Designing a minibinder against a SpoIIAA-like protein from Ohtaekwangia

The surface that the binder covers on this SpoIIAA-like protein from Ohtaekwangia is built from helices and neighbouring loops, with hydrophobic side chains lying among many acidic ones. The binder has 87 residues and three helices. All structures and binding outcomes here are computed predictions, with no measurements behind them.

Target sequence: MNQHPTTIRLHTQEIGTLDYDPSVPCIIATHIGYILDEEFRDFLNLGLKFLIEKKKTHGKIAWLVDASQLEANLSEEWAVRDWNPRALAEGIQHVAFVLPSDVFGKIPVQNYVDLNEQNQSSAKMVTAIFEDIESAKEWLRESLRNF

Starting binder sequence: MSEEEKERKRERKKENRKKELLMKEKLKEGKKHLKKLGVDNVPEEAKEKLRESFRNYSYAPEYEGLTDEAFDLFEEAVDIIKEAANA

Edits always refer to binder positions. Each variant is made from, and compared with, the parent sequence, meaning the best design up to that point.

The edit p.Tyr57Glu is predicted to be tolerated, with no real change in rank. In helix 2, the tyrosine rests against target Glu77, whereas the glutamate finds no lasting partner, and binder Tyr59 also leaves target Arg81. These contacts appear dispensable here. The parent sequence is unchanged.

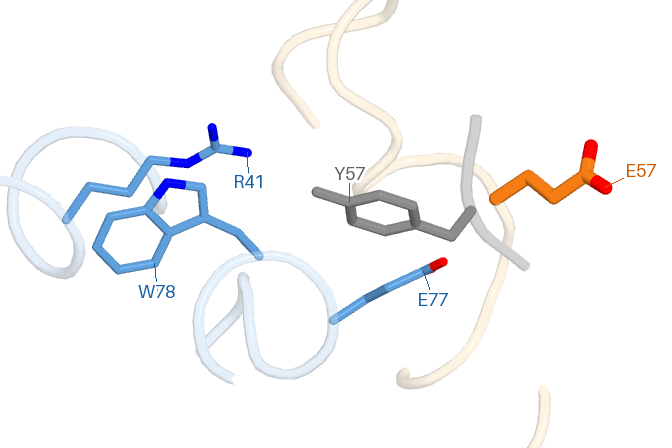
The site of p.Tyr57Glu, with the old side chain in gray, the new one in orange, and target Arg41, Glu77 and Trp78 in blue. Throughout, dashed lines are the polar contacts of just the one model drawn; the text follows the consensus of the predictions, so the two can differ.

The variant with p.Lys31Tyr, p.Tyr59Lys and p.Glu64Gln ranks far worse and is dropped. In helix 1, Lys31 lies against target Glu71 and Phe104 and forms a salt bridge with Asp102. Tyrosine keeps these neighbours but trades the charge pair for hydrogen bonds. Position 59 loses its hydrogen bond to target Glu77, and loop position 64 had little contact to lose. The missing salt bridge is a plausible cost, though it is not isolated.

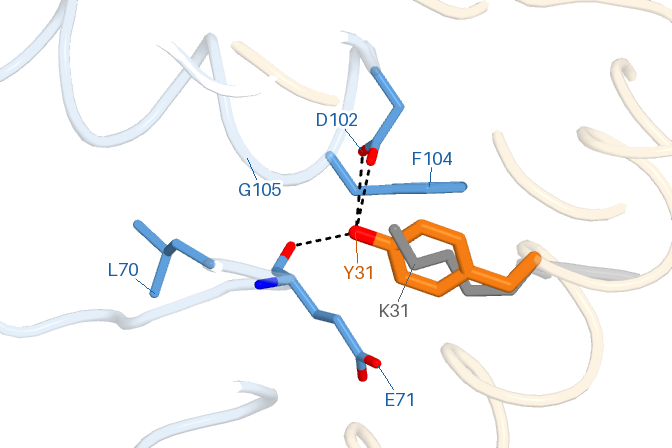
The edit p.Lys31Tyr among target Glu71, Asp102 and Phe104.

Together, p.Tyr59Lys and p.Phe71Tyr are predicted to be advantageous, and both enter the parent sequence. Lys59 leans on target Glu77 without the tyrosine's hydrogen bond, and binder Tyr57 replaces Leu66 against target Leu74. Binder position 71, in helix 3, makes no sustained contact with either ring. A positive charge may suit the acidic surface around target Glu77, but either edit could account for the gain.

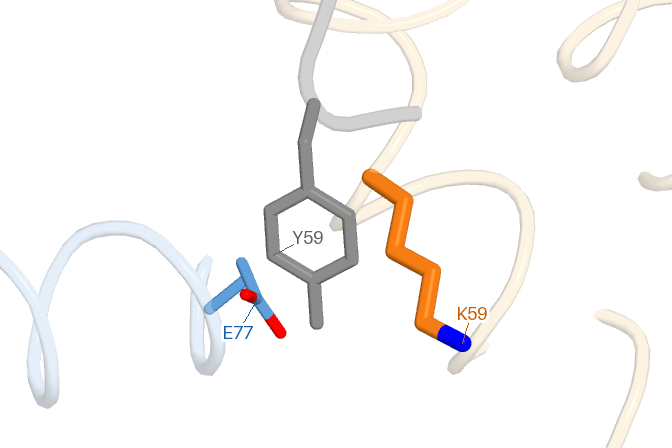
The edit p.Tyr59Lys beside target Glu77, with the old binder laid onto the new pose.

With p.Leu22Glu, p.Tyr57Gln and p.Tyr71Phe, predicted binding is weaker, so none is kept. Gln57 stays against target Leu74 and adds hydrogen bonds to its backbone and to Glu76, while binder Phe54 loses target Phe104. Binder positions 22 and 71 have no regular target partner before or after. Added hydrogen bonds evidently do not guarantee a better design.

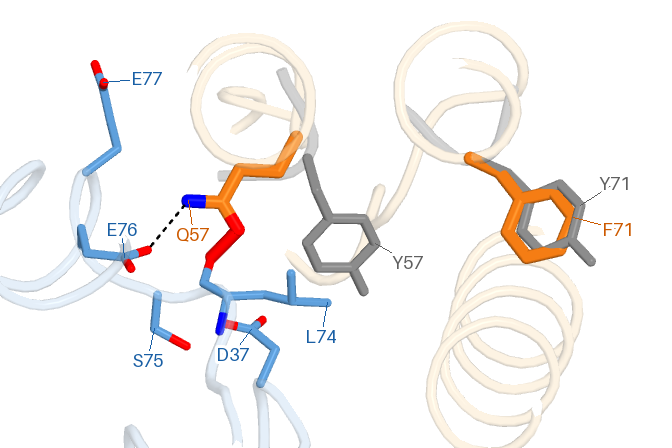
The edits p.Tyr57Gln and p.Tyr71Phe, with target Leu74, Glu76 and Glu77.

Combining p.Ser58Tyr with p.Ile81Phe is predicted to be severely damaging, and the pair is discarded. The small serine in helix 2 fits against target Glu76 and Glu77, whereas tyrosine only grazes Asp37 and Glu77. In helix 3, Phe81 retains target Phe104 and also reaches Val103. Either larger side chain might disturb the fit.

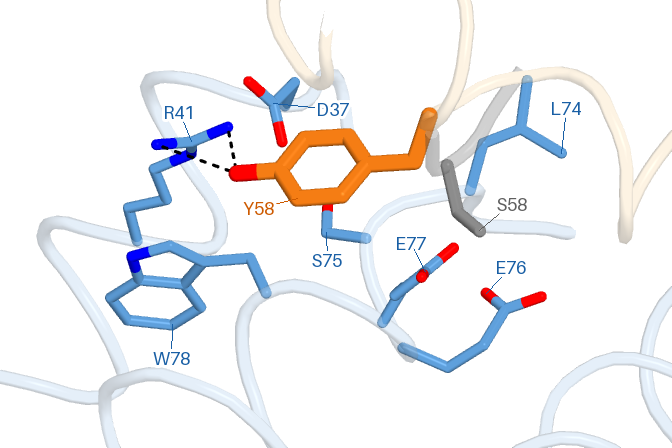
The edit p.Ser58Tyr near target Asp37, Glu76 and Glu77.

The modelled interaction gets weaker with p.Glu20His and p.Ser58Tyr, leaving the parent sequence in place. In helix 1, histidine keeps the glutamate's neighbours, target Leu36 and Asp37, and adds a hydrogen bond to Tyr34. Binder Tyr58 meets target Ser75 instead of Glu76 and Glu77, and binder Arg17 loses its salt bridge to target Glu39. The recurrence of Tyr58 casts suspicion on it without proving the case.

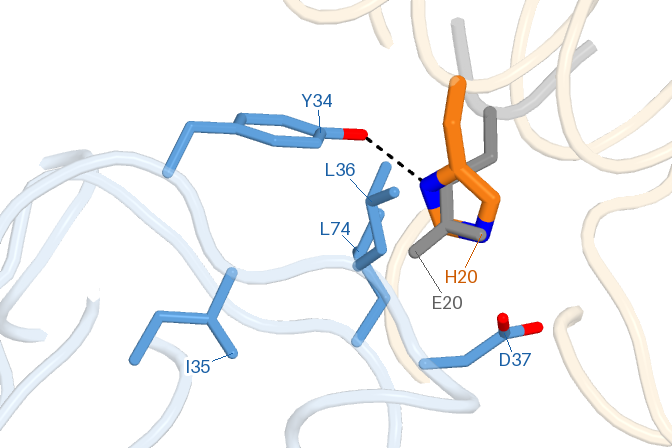
The edit p.Glu20His with target Tyr34, Leu36 and Asp37.

On its own, p.Leu27Pro ranks far worse and is rejected. Leu27 sits in helix 1 against target Tyr34, Glu71 and Phe104. With proline, the binder cannot be placed reliably on the target. Proline lacks the backbone amide hydrogen that a helix needs, so it probably distorts the helix as well as removing a hydrophobic contact.

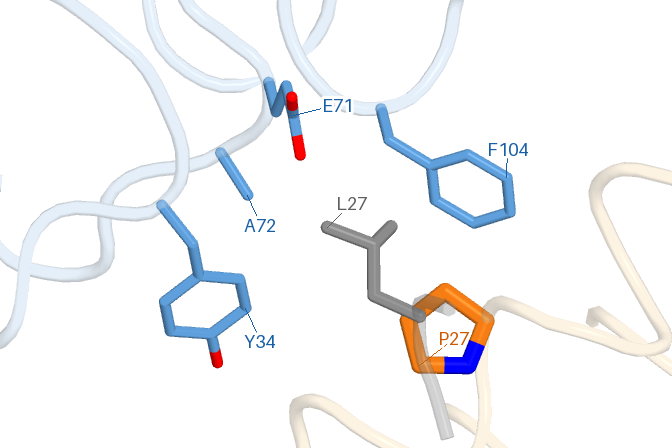
The site of p.Leu27Pro, with target Tyr34, Glu71 and Phe104.

The edits p.Leu27Met and p.Ser58Glu are predicted to destabilize the complex greatly and are not retained. Methionine keeps target Tyr34 and Phe104 but loses Glu71. Binder Glu58 makes hydrogen bonds to the target backbone from Ser75 to Trp78, yet brings its negative charge close to Glu76 and Glu77. Repulsion may outweigh those bonds, and the methionine may add to the cost.

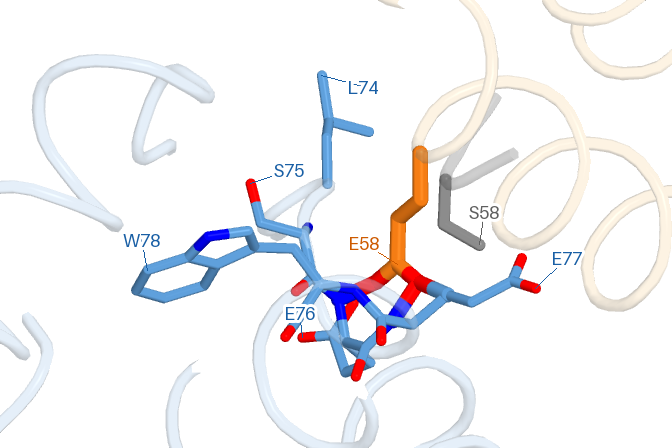
The edit p.Ser58Glu along the target stretch from Leu74 to Trp78.

For p.Met23Leu, p.Lys31Phe and p.Arg51Ile together, predicted binding is much weaker, and the parent sequence stands. Leu23 gives up the methionine's contact with target Leu74, while Ile51 still touches target Ile107. Phe31 preserves contact with target Glu71 and Phe104 but cannot form a salt bridge with Asp102. This again suggests that the lysine's charge matters.

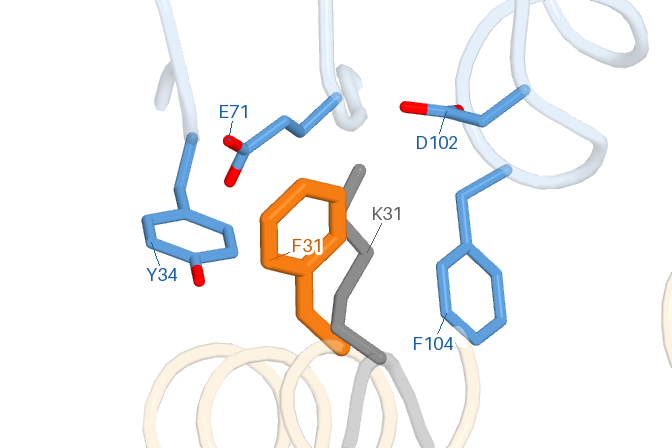
The edit p.Lys31Phe beside target Glu71, Asp102 and Phe104.

The single edit p.Glu20Gln is predicted to stabilize the complex and is carried forward. Glutamine keeps the contact with target Leu36 and the hydrogen bond to the Asp37 backbone, and gains a backbone hydrogen bond to Tyr34 and a contact with Leu74. Elsewhere, binder Met23 reaches target Tyr34, and binder Arg51 forms a backbone hydrogen bond to target Asn111. The neutral amide seems to settle better here in this parent sequence.

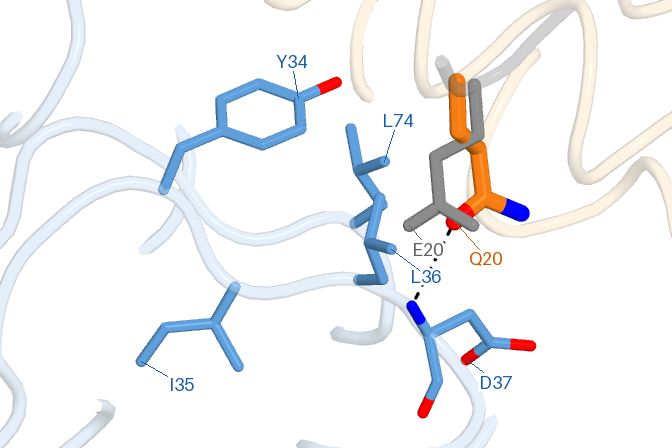
The edit p.Glu20Gln among target Tyr34, Leu36, Asp37 and Leu74.

A variant carrying p.Val39Glu, p.Tyr57Gln and p.Ile80Val ranks about level and is not adopted. In the binder's loop, Val39 touches target Asp102; glutamate also reaches Val103 and hydrogen-bonds to its backbone. Gln57 lies against target Leu74 as the tyrosine did, and position 80 stays out of steady contact. The added loop contacts bring no net gain in this combination.

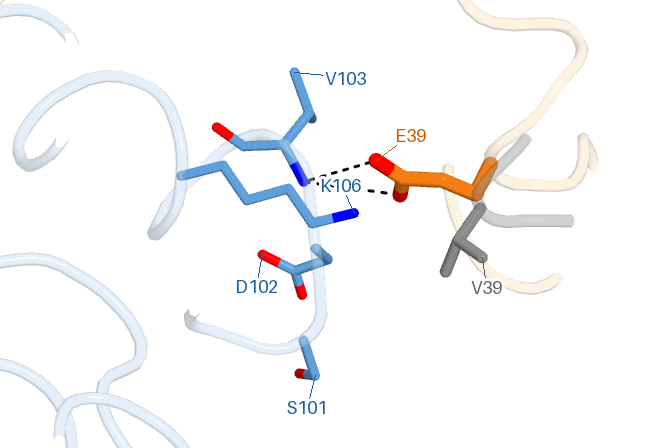
The edit p.Val39Glu with target Ser101, Asp102, Val103 and Lys106.

With p.Val39Glu, p.Tyr57Gln and p.Thr67Ile, the modelled interaction gets stronger, and all three join the parent sequence. Binder Glu39 again engages target Asp102 and Val103, now adding a salt bridge to Lys106. Position 57 trades target Leu74 for a hydrogen bond to Tyr34. This variant differs from the previous one only at positions 67 and 80, neither in steady contact with the target, so an indirect effect through helix 3 seems likely.

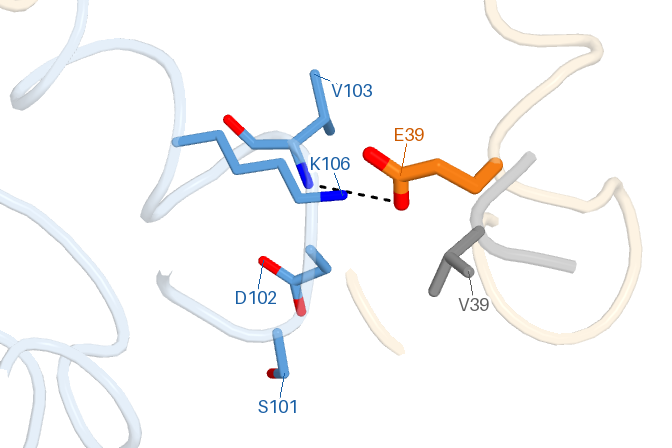
The site of p.Val39Glu, with target Asp102, Val103 and Lys106.

The set p.Leu21Ala, p.Leu27Met and p.Glu62Leu is predicted to be damaging and is left behind. Ala21 no longer reaches target Leu36, and Leu62 forfeits the glutamate's salt bridges to target Arg41 and Arg81. Met27 keeps the same partners as leucine. The losses at positions 21 and 62 offer the readiest explanation, although the edits cannot be separated.

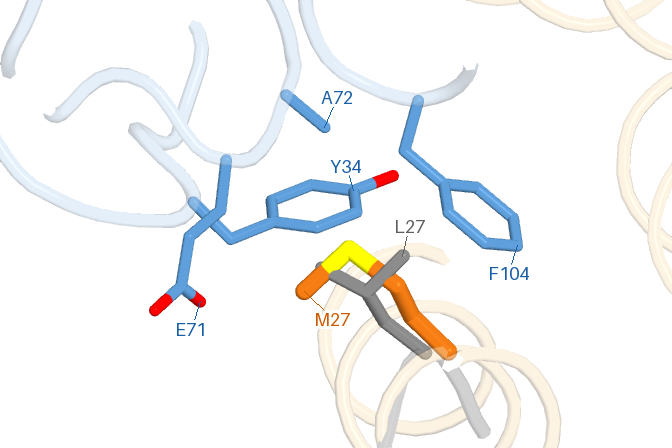
The edit p.Leu27Met near target Tyr34, Glu71 and Phe104.

Pairing p.Leu50Gln with p.Ser58Gln makes predicted binding far weaker, so neither is kept. Gln50 puts a polar amide against target Phe104 and Ile107, a hydrophobic patch that presumably suits leucine better. Gln58 gains hydrogen bonds to target Leu74 and Glu76 but lacks the serine's backbone bond to Arg41. Binder Gln20 also loses its hydrogen bonds to target Asp37.

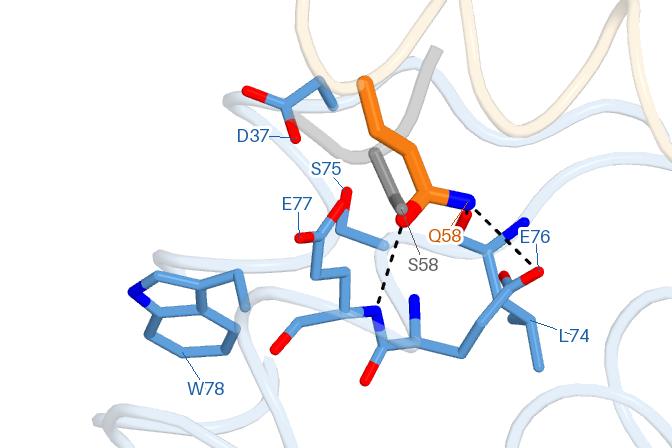
The edit p.Ser58Gln beside target Leu74, Ser75, Glu76 and Glu77.

By itself, p.Gln20Phe is predicted to be neutral, and glutamine stays. The ring gives up the hydrogen bonds to target Asp37 and lies across Tyr34, Ile35 and Leu36. Nonpolar contact may compensate for the lost polar bonds.

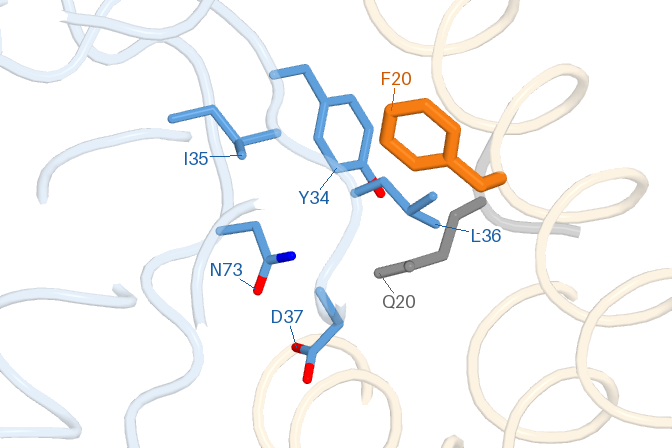
The edit p.Gln20Phe with target Tyr34, Ile35, Leu36 and Asp37.

The edits p.Met23Phe and p.Phe54Asn leave the rank essentially unchanged and are not taken up. Phe23 touches target Tyr34 just as methionine does. Binder Phe54 rests on target Ala72, Asn73 and Pro108; asparagine keeps Pro108, meets Ile107 and hydrogen-bonds to Glu76 and Asn111. This mixed patch appears to accept either chemistry.

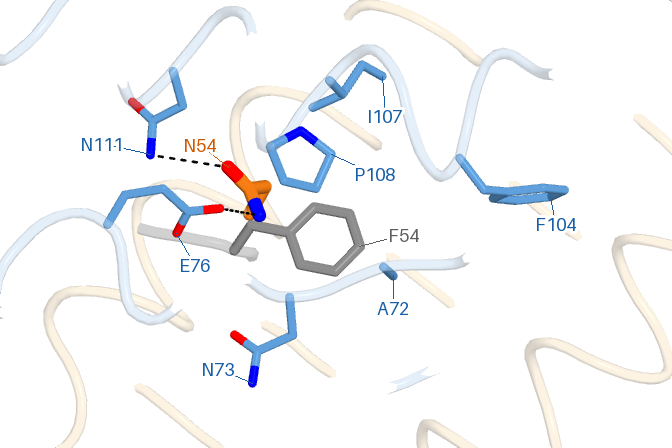
The edit p.Phe54Asn among target Glu76, Ile107, Pro108 and Asn111.

Introducing p.Gln20Glu with p.Leu66Ser is predicted to be tolerated, without displacing the parent sequence. Glutamate retains target Leu36 and the bond to the Asp37 backbone, though not the further hydrogen bond to that residue. Binder position 66 has no stable contact either way. Glutamine's earlier advantage may therefore depend on the surrounding sequence, or be masked by the second edit.

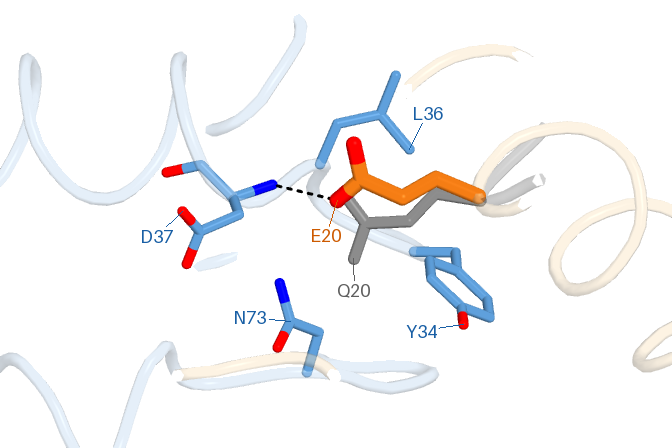
The edit p.Gln20Glu near target Tyr34, Leu36 and Asp37.

The variant with p.Lys24Phe and p.Lys47Arg ranks worse and is set aside. Phe24 keeps the lysine's contact with target Tyr34, but binder Met23 and Phe74 both lose theirs. Arg47 holds target Val103 while releasing Ile107, and binder Ile81 leaves target Phe104. Looser contact around these hydrophobic residues may explain the decline.

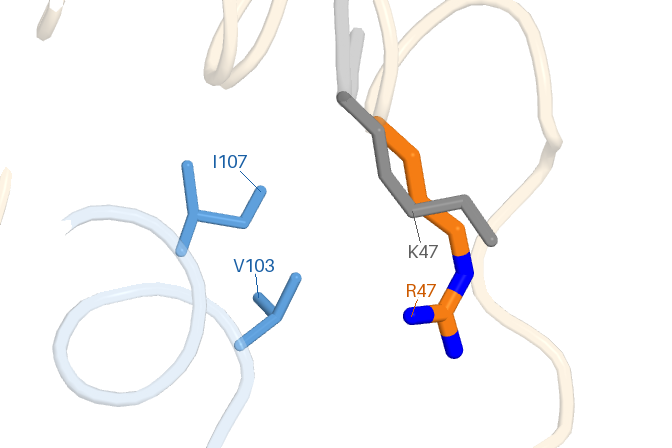
The edit p.Lys47Arg beside target Val103 and Ile107.

The edit p.Leu27Arg is predicted to destabilize the complex, so leucine remains. Arginine keeps target Phe104 and forms a salt bridge with Glu71, but loses Tyr34. Salt bridges from binder Arg17 to target Glu39 and from binder Glu39 to target Lys106 also disappear. A new charge pair apparently cannot replace leucine's fit against both aromatic rings.

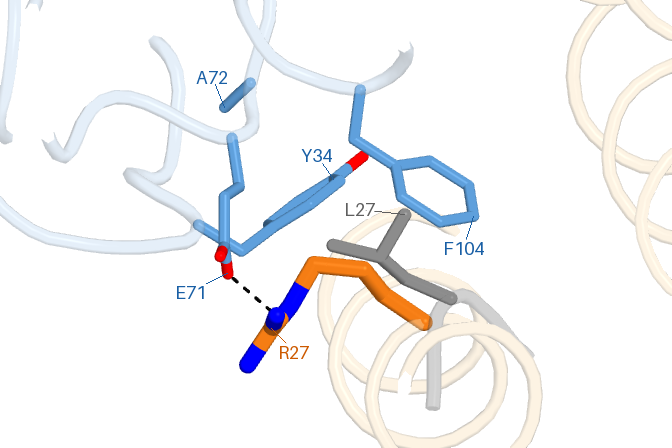
The edit p.Leu27Arg among target Tyr34, Glu71 and Phe104.

The best design overall carries p.Glu20Gln, p.Val39Glu, p.Tyr57Gln, p.Tyr59Lys, p.Thr67Ile and p.Phe71Tyr. It ranks far better than the starting binder, and its interface is predicted with confidence.

Final binder sequence: MSEEEKERKRERKKENRKKQLLMKEKLKEGKKHLKKLGEDNVPEEAKEKLRESFRNQSKAPEYEGLIDEAYDLFEEAVDIIKEAANA

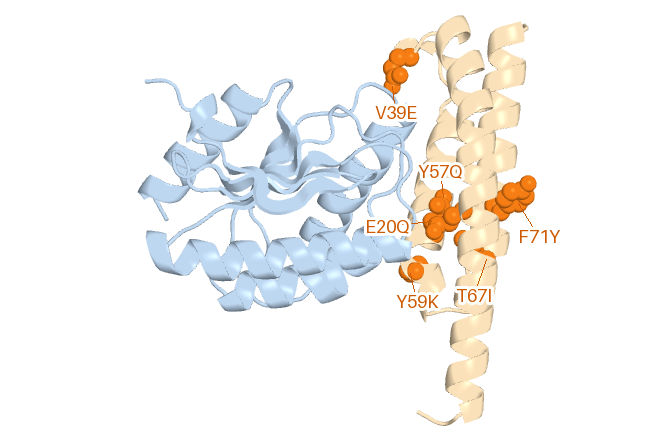
The whole final complex, with the target in pale blue, the binder in pale orange, and side chains that differ from the start as orange spheres.

The predictions favor a binder that covers target Tyr34, Phe104 and Ile107 with hydrophobic side chains. Leucine at binder position 27 has the most direct support, and Leu34, Leu50 and Ile81 join it around target Phe104. Around this core, the favored design matches charges: binder Lys31 with target Asp102, binder Glu39 with target Lys106, binder Arg17 with target Glu39, and binder Glu62 with target Arg41 and Arg81. Beside target Glu77, it places a small serine at position 58 and a lysine at 59. Glutamine serves well at position 20, where phenylalanine does about equally, and positions 54 and 57 appear to accept aromatic or polar residues.

The predictions disfavor proline or arginine at binder position 27. On the less certain evidence of combined edits, they also disfavor larger residues at 58, aromatic rings in place of Lys31, a polar residue at 50, and giving up the contacts of Leu21 and Glu62.